# Side chains at a minibinder interface

The target was a type III secretion protein from Pectobacteriaceae.

Target sequence: MTSTELAAMLERWLNGGTPTLQLDIDGGAVALVRQSSGVACSAAIPLRALPDEPMLARALQLADAAHAQFQDDTAILSLSPQDEQLWLWMRPDADDVMQLCRSLETLLNQRDVWLSLLTPRAKTPVSAPLNLNTLAFLQGERHA

Starting minibinder: SEEEEEEEEEVEALAKRLIRYIKIFERLFKKRMKELKGGSPEEKRRAKKVFDKSIEFQIEQFENNVGGASEEVLEEVRRKLRRIRRELRR

Predicted complex (target, then binder):
């Protein structure tokens, strides 16, 4: 999907009355929902396996580091009962198509970093629960 | 009807899974707050804000996806979630 196609879909959705827009972007589910408090955006983290408790514990530690890095732009981690996958959620302060597109780009950038950090890698020892590499990853994926 | 009973069973199963997930997050959050006991007030506030928003989002997703559930099922889920929210404020 091109950015022009995304903007057109968002514009139609914002002008229509449908409460939910569901998309698939780069192999991951994306949902937008109209709520009384505004638009909510979410993106699944397309992990190959369902998260187990050790992964959830690590994800919550990473979520703290993410909030320190992104402040109010931080996407919030959640676990969906529907598909049992981890999802990132945000409520953008956006009321037009271009602001919403920028918010989605921010959401998807965070999703890609989350996917990279939660995907198992070649065996490299990790010695501490508060890993300084966690903080460095957020600097490498912010708004580049 | 049989279709209505199947839909109620599916919603109840999703509600039980939601509550189980929130309890897991609550346990992990409490563990995280113990780790932050010597930390700054800002670190504690940030961690709580993140967890409160995660719980809010999980509840909103459930409610948006089960709009056809009976009011009895929804009220039971809401009651259990209110209890969990009180525990998270401590």
């Amino acid at each position: 999907m091109t950015s022009t196609e995304l903007a057109a879909m968002l514009e139609r959705w914002l002008n229509g009355g449908t409460p939910t827009l569901q998309l698939d972007i780069d192999g991951g589910a994306v949902a937008l929902v109209r709520q009384s408090s505004g638009v909510a955006c979410s993106a699944a983290i397309p992990l190959r396996a369902l998260p187990d408790e050790p992964m959830l514990a690590r994800a919550l530690q990473l979520a703290d580091a993410a909030h320190a890095q992104f402040q109010d732009d931080t996407a919030i981690l959640s676990l969906s009962p529907q598909d049992e996958q981890l999802w990132l959620w945000m409520r953008p302060d956006a009321d037009d198509v271009m602001q919403l597109c920028r918010s989605l780009e921010t959401l998807l950038n965070q999703r890609d970093v989350w996917l990279s950090l939660l995907t198992p890698r070649a065996k490299t020892p990790v010695s501490a629960p508060l890993n300084l590499n966690t903080l460095a990853f957020l600097q490498g994926e912010r708004h580049a | 009807s049989e279709e209505e009973e199947e839909e109620e069973e599916e919603v109840e199963a999703l509600a039980k899974r939601l509550i189980r997930y929130i309890k897991i997050f609550e346990r992990l959050f409490k563990k995280r707050m113990k780790e932050l006991k010597g930390g700054s007030p800002e670190e504690k506030r940030r961690a709580k804000k993140v967890f409160d928003k995660s719980i809010e989002f999980q509840i909103e997703q459930f409610e948006n996806n089960v709009g056809g559930a009976s009011e009895e099922v929804l009220e039971e889920v809401r009651r259990k979630l209110r209890r969990i929210r009180r525990e998270l404020r401590r």

All structures and binding effects described here were computed rather than measured.

## Helix 2 and the target's strands

The first design, Val50Thr, was predicted to bind better than the starting binder. Valine had rested against target His67, whereas the similarly sized but polar threonine only grazed target Ala63, His67 and Ile76. The benefit may have arisen elsewhere, since the backbone of binder Ser54 gained a hydrogen bond to target Ser78. This design became the parent, the base for further mutations.

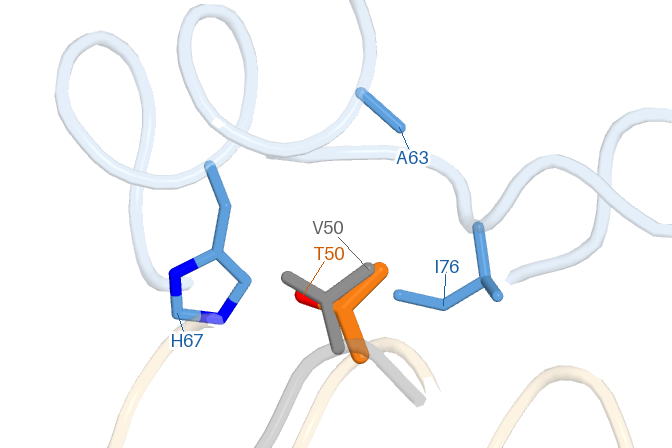
Val50Thr, with the old side chain in gray, the new one in orange, and target Ala63, His67 and Ile76 in blue. In every panel, a dashed line is a polar contact in that particular model; the description keeps to bonds found in a majority of the models.

The Gln58Met design showed increased predicted affinity and became the new parent. Glutamine had only brushed target Ser78, Leu79 and Pro81, while methionine settled against Leu79. A flexible, nonpolar side chain probably suited that leucine better than an amide did.

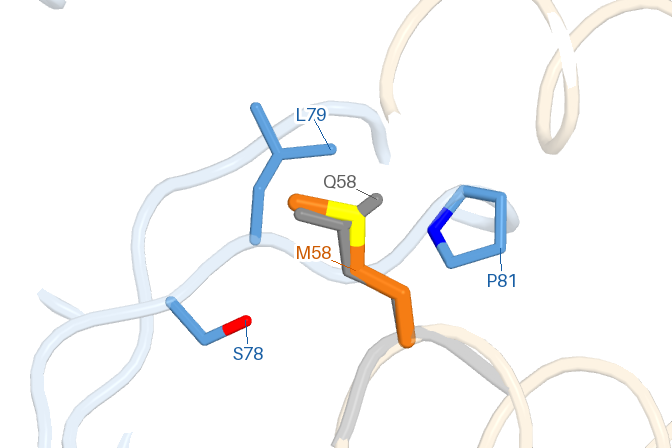
Gln58Met with target Ser78, Leu79 and Pro81.

With Lys53Tyr, the modelled binder held the target about as firmly, and the parent was retained. Both side chains lay against target Ile76 and Trp89, so the ring apparently offered little beyond lysine's hydrocarbon stem.

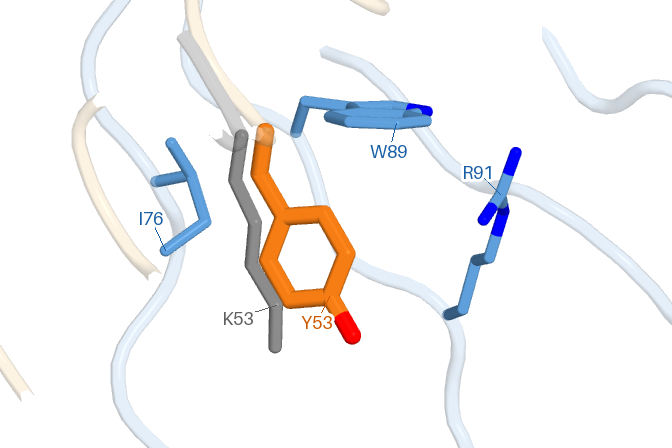
Lys53Tyr with target Ile76, Trp89 and Arg91.

## The edges of the interface

What Arg46Asn did was leave predicted binding much as it was, so arginine stayed. The shorter asparagine gave up arginine's contacts with target His67 and Ala68, which suggested that they contributed little.

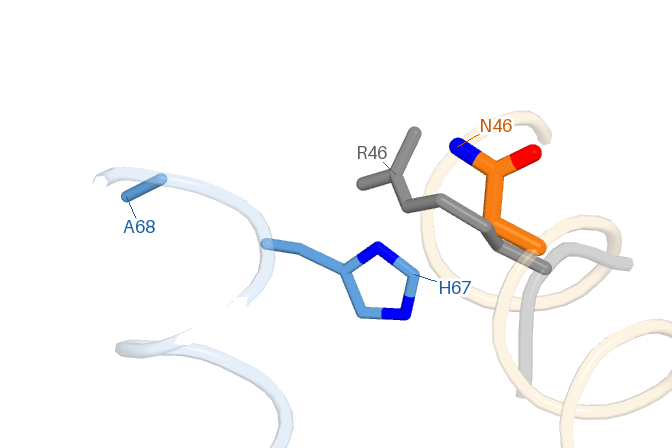
Arg46Asn with target His67 and Ala68.

Versus the parent, Leu14Met bound about equally well in the prediction and was not kept. Methionine preserved leucine's contact with target Pro81 and also reached Gln82. However, binder Arg17 and Arg20 lost their salt bridges to target Glu84, perhaps offsetting the gain.

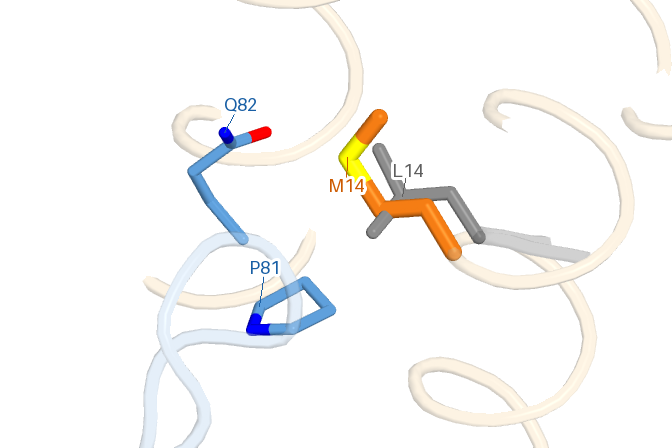
Leu14Met with target Pro81 and Gln82.

With Glu35Tyr and Ala47Gly together, computed affinity stayed about where it was, and neither was adopted. Glutamate had skimmed target Gln61, and alanine target Asp64. Their replacements found no lasting partner, but there had been little contact to lose.

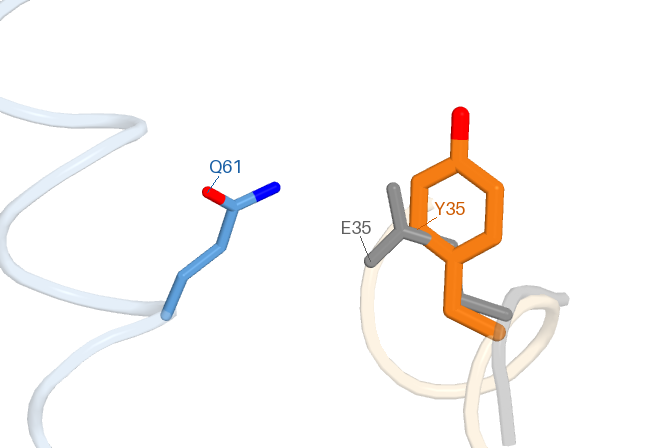
Glu35Tyr with target Gln61.

## The aromatic residues of helix 1

Phe25Tyr was predicted to be roughly equivalent to the parent and was set aside. Phenylalanine had touched target Leu56, Leu60, Ser78 and Leu79; of these, tyrosine retained Leu56 and Leu79. This largely hydrophobic patch seemed to tolerate a hydroxyl without rewarding it.

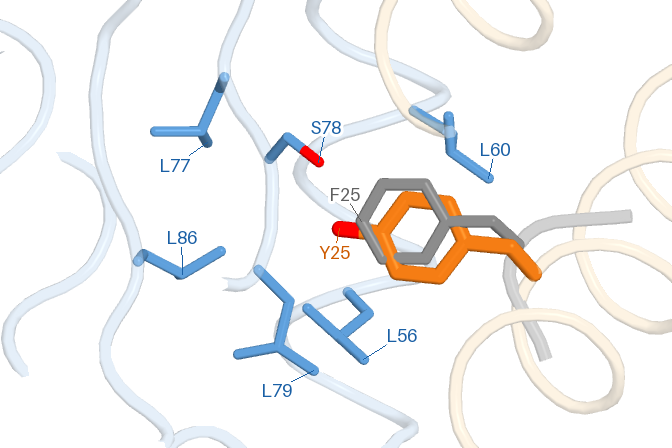
Phe25Tyr with target Leu56, Leu60, Leu77, Ser78, Leu79 and Leu86.

The Tyr21Lys design showed sharply decreased predicted affinity and was discarded. Lysine still lay against target Leu79 and Glu84, but tyrosine's hydrogen bond to Glu84 disappeared, as did the salt bridge from binder Arg20. A positive charge near the glutamate was apparently no substitute for a rigid ring holding a hydroxyl in place.

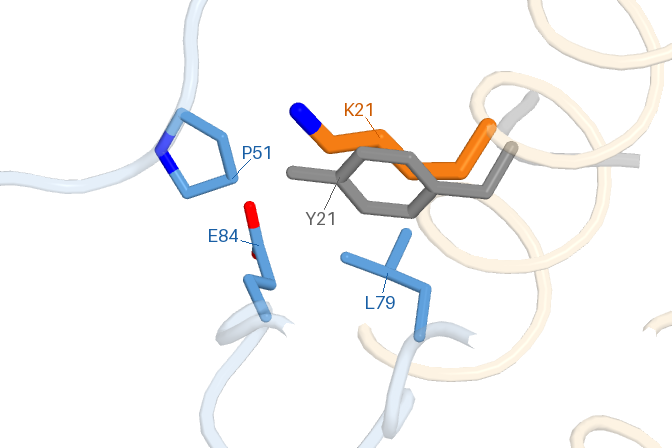
Tyr21Lys with target Pro51, Leu79 and Glu84.

## Around target Asp64, His67 and Ile76

With the reversion Thr50Val, the modelled binder held the target about as firmly, so threonine remained. Valine contacted target Ile76 as well as His67, while binder Ser54 lost its hydrogen bond to the backbone of target Leu77. Threonine's earlier advantage did not reappear in this parent, which now carried Met58, and the contacts did not clearly explain why.

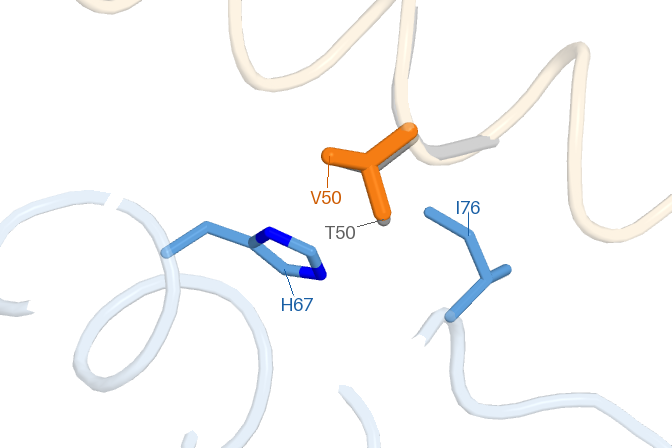
Thr50Val with target His67 and Ile76.

Lys53Phe essentially left predicted binding as it was, and lysine stayed. Like lysine and tyrosine, phenylalanine leaned on target Ile76 and Trp89. Neither a charge nor a ring seemed necessary here.

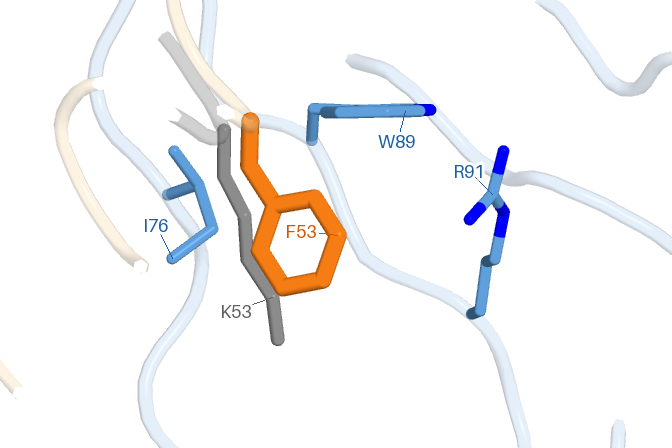
Lys53Phe with target Ile76, Trp89 and Arg91.

Versus the parent, Ala47Leu was expected to bind about equally well and was not carried forward. Despite its bulk, leucine made only the same glancing contact with target Asp64, whose carboxylate offered little to a hydrophobic side chain.

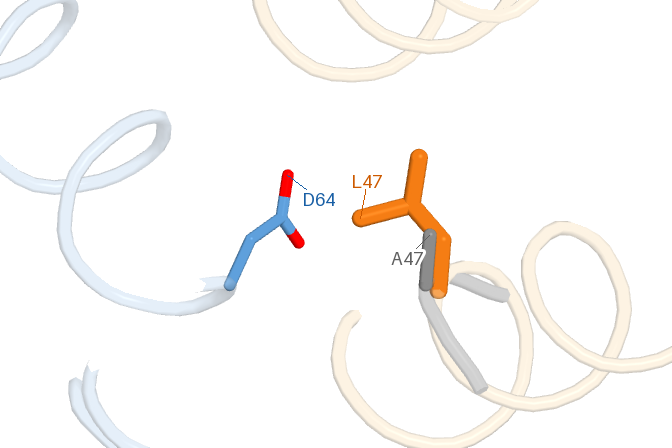
Ala47Leu with target Asp64.

With Glu8Asp and Leu28His, predicted affinity rose, and both entered the parent. Binder position 8 had no persistent contact before or after. At position 28, leucine had covered target Leu56, Ala57 and Leu60. Histidine instead lay against Leu60, Gln61 and Asp64, hydrogen bonding to Asp64 and the Leu60 backbone. A polar ring plausibly suited this border between hydrophobic and acidic surface, although neither mutation was tested alone.

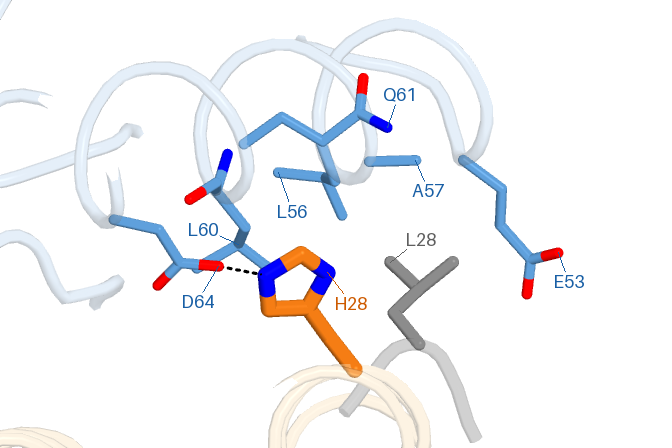
Leu28His with target Glu53, Leu56, Ala57, Leu60, Gln61 and Asp64.

## Along target Leu77 to Pro81

Phe62Tyr was predicted to be far worse than the parent and was dropped. Phenylalanine had scarcely reached target Pro81, whereas tyrosine pressed against it. The binder shifted, and its Phe57 lost contact with target Leu79. The added hydroxyl may have been hard to accommodate without disturbing the wider interface.

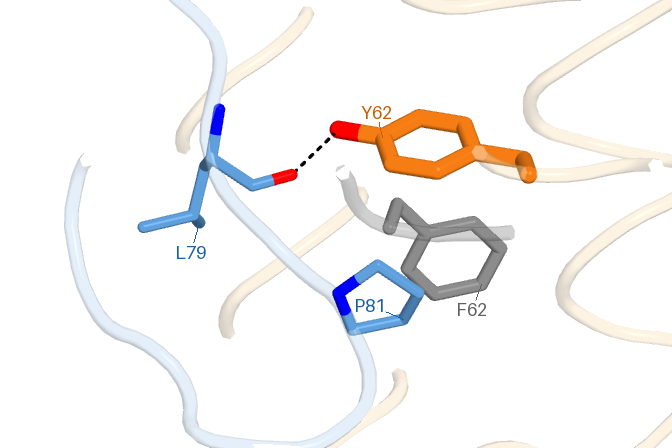
Phe62Tyr with target Leu79 and Pro81, the old binder superimposed on the new pose.

The design combining Tyr21Gly and Ser54Val showed greatly decreased computed affinity and was rejected. Glycine gave up tyrosine's contacts with target Leu56 and Glu84 and hardly met Leu79. Valine lost serine's hydrogen bonds to target Leu77 and Ser78, and the binder moved. This design alone could not apportion the damage.

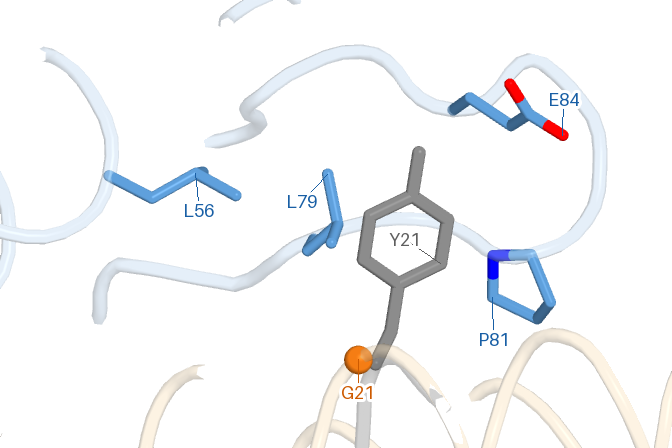
Tyr21Gly with target Leu56, Leu79, Pro81 and Glu84.

With Phe57Ser and Gly67Arg, the modelled binder held the target about as firmly, and the parent stood. Phenylalanine had spanned target Ser42, Ser78, Leu79, Trp87 and Trp89, while serine kept only Trp89. Binder loop position 67 had no stable contact in either form. The binder repositioned, bringing its Leu14 against target Gln82 and its Arg17 against target Pro81, which may have compensated for the missing ring.

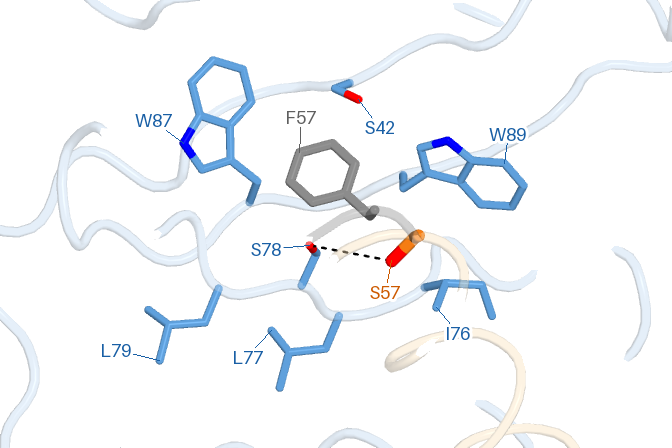
Phe57Ser with target Ser42, Ile76, Leu77, Ser78, Leu79, Trp87 and Trp89.

What Ser54Val did on its own was reduce predicted binding, so serine was retained. Valine touched target Leu77 but had no hydroxyl to offer its backbone, and the hydrogen bond to target Ser78 also vanished. The binder shifted, and its His28 came away from target Leu60. The loss was milder than with the double mutation, suggesting that Tyr21Gly had added harm of its own.

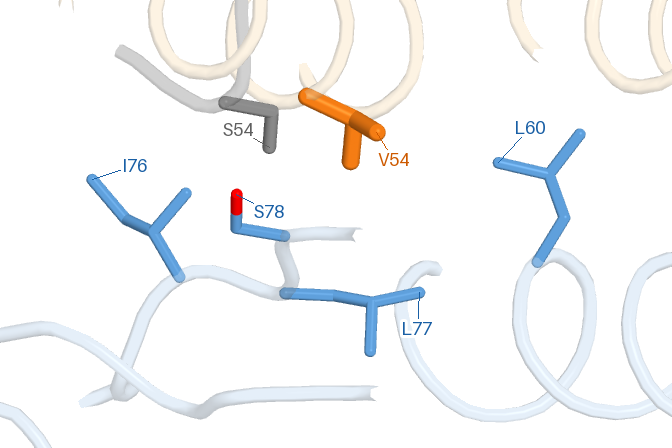
Ser54Val with target Leu60, Ile76, Leu77 and Ser78.

Versus the parent, Met58Ala was predicted to bind far worse and was not kept. Alanine's backbone formed a hydrogen bond to target Ser78, but its methyl group did not replace methionine's packing against target Leu79. Together with the glutamine comparison, this pointed to a need for both reach and nonpolar character.

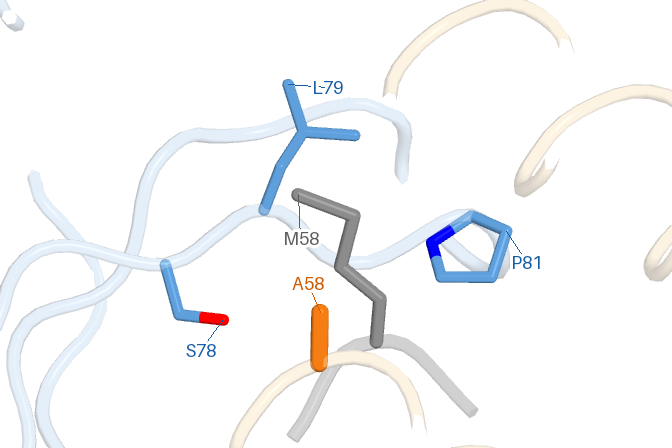
Met58Ala with target Ser78, Leu79 and Pro81.

## The interface as a whole

The best design carried Glu8Asp, Leu28His, Val50Thr and Gln58Met. It was predicted to bind far better than the starting binder, and its interface was modelled with confidence.

Final sequence: SEEEEEEDEEVEALAKRLIRYIKIFERHFKKRMKELKGGSPEEKRRAKKTFDKSIEFMIEQFENNVGGASEEVLEEVRRKLRRIRRELRR

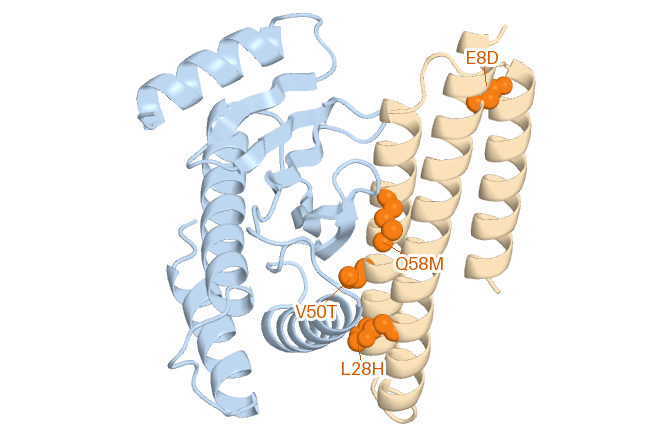
The final complex, with the target in pale blue, the binder in pale orange, and side chains that differ from the start as orange spheres.

The predictions favored a binder anchored around target Leu77, Ser78 and Leu79. That meant a long nonpolar side chain at binder position 58, a small hydrogen-bonding serine at 54, and a tyrosine at 21 that covered target Leu79 while bonding to Glu84. Histidine at binder position 28, facing target Leu60 and Asp64, was also favored, though only tested alongside Glu8Asp.

Binder positions 14, 25, 35, 46, 47 and 53 tolerated the substitutions tried, and threonine's advantage at 50 depended on the parent. Even the broadly contacting Phe57 could be replaced when Gly67Arg came with it. The predictions argued against lysine, and probably glycine, at binder position 21, valine at 54, alanine at 58 and tyrosine at 62.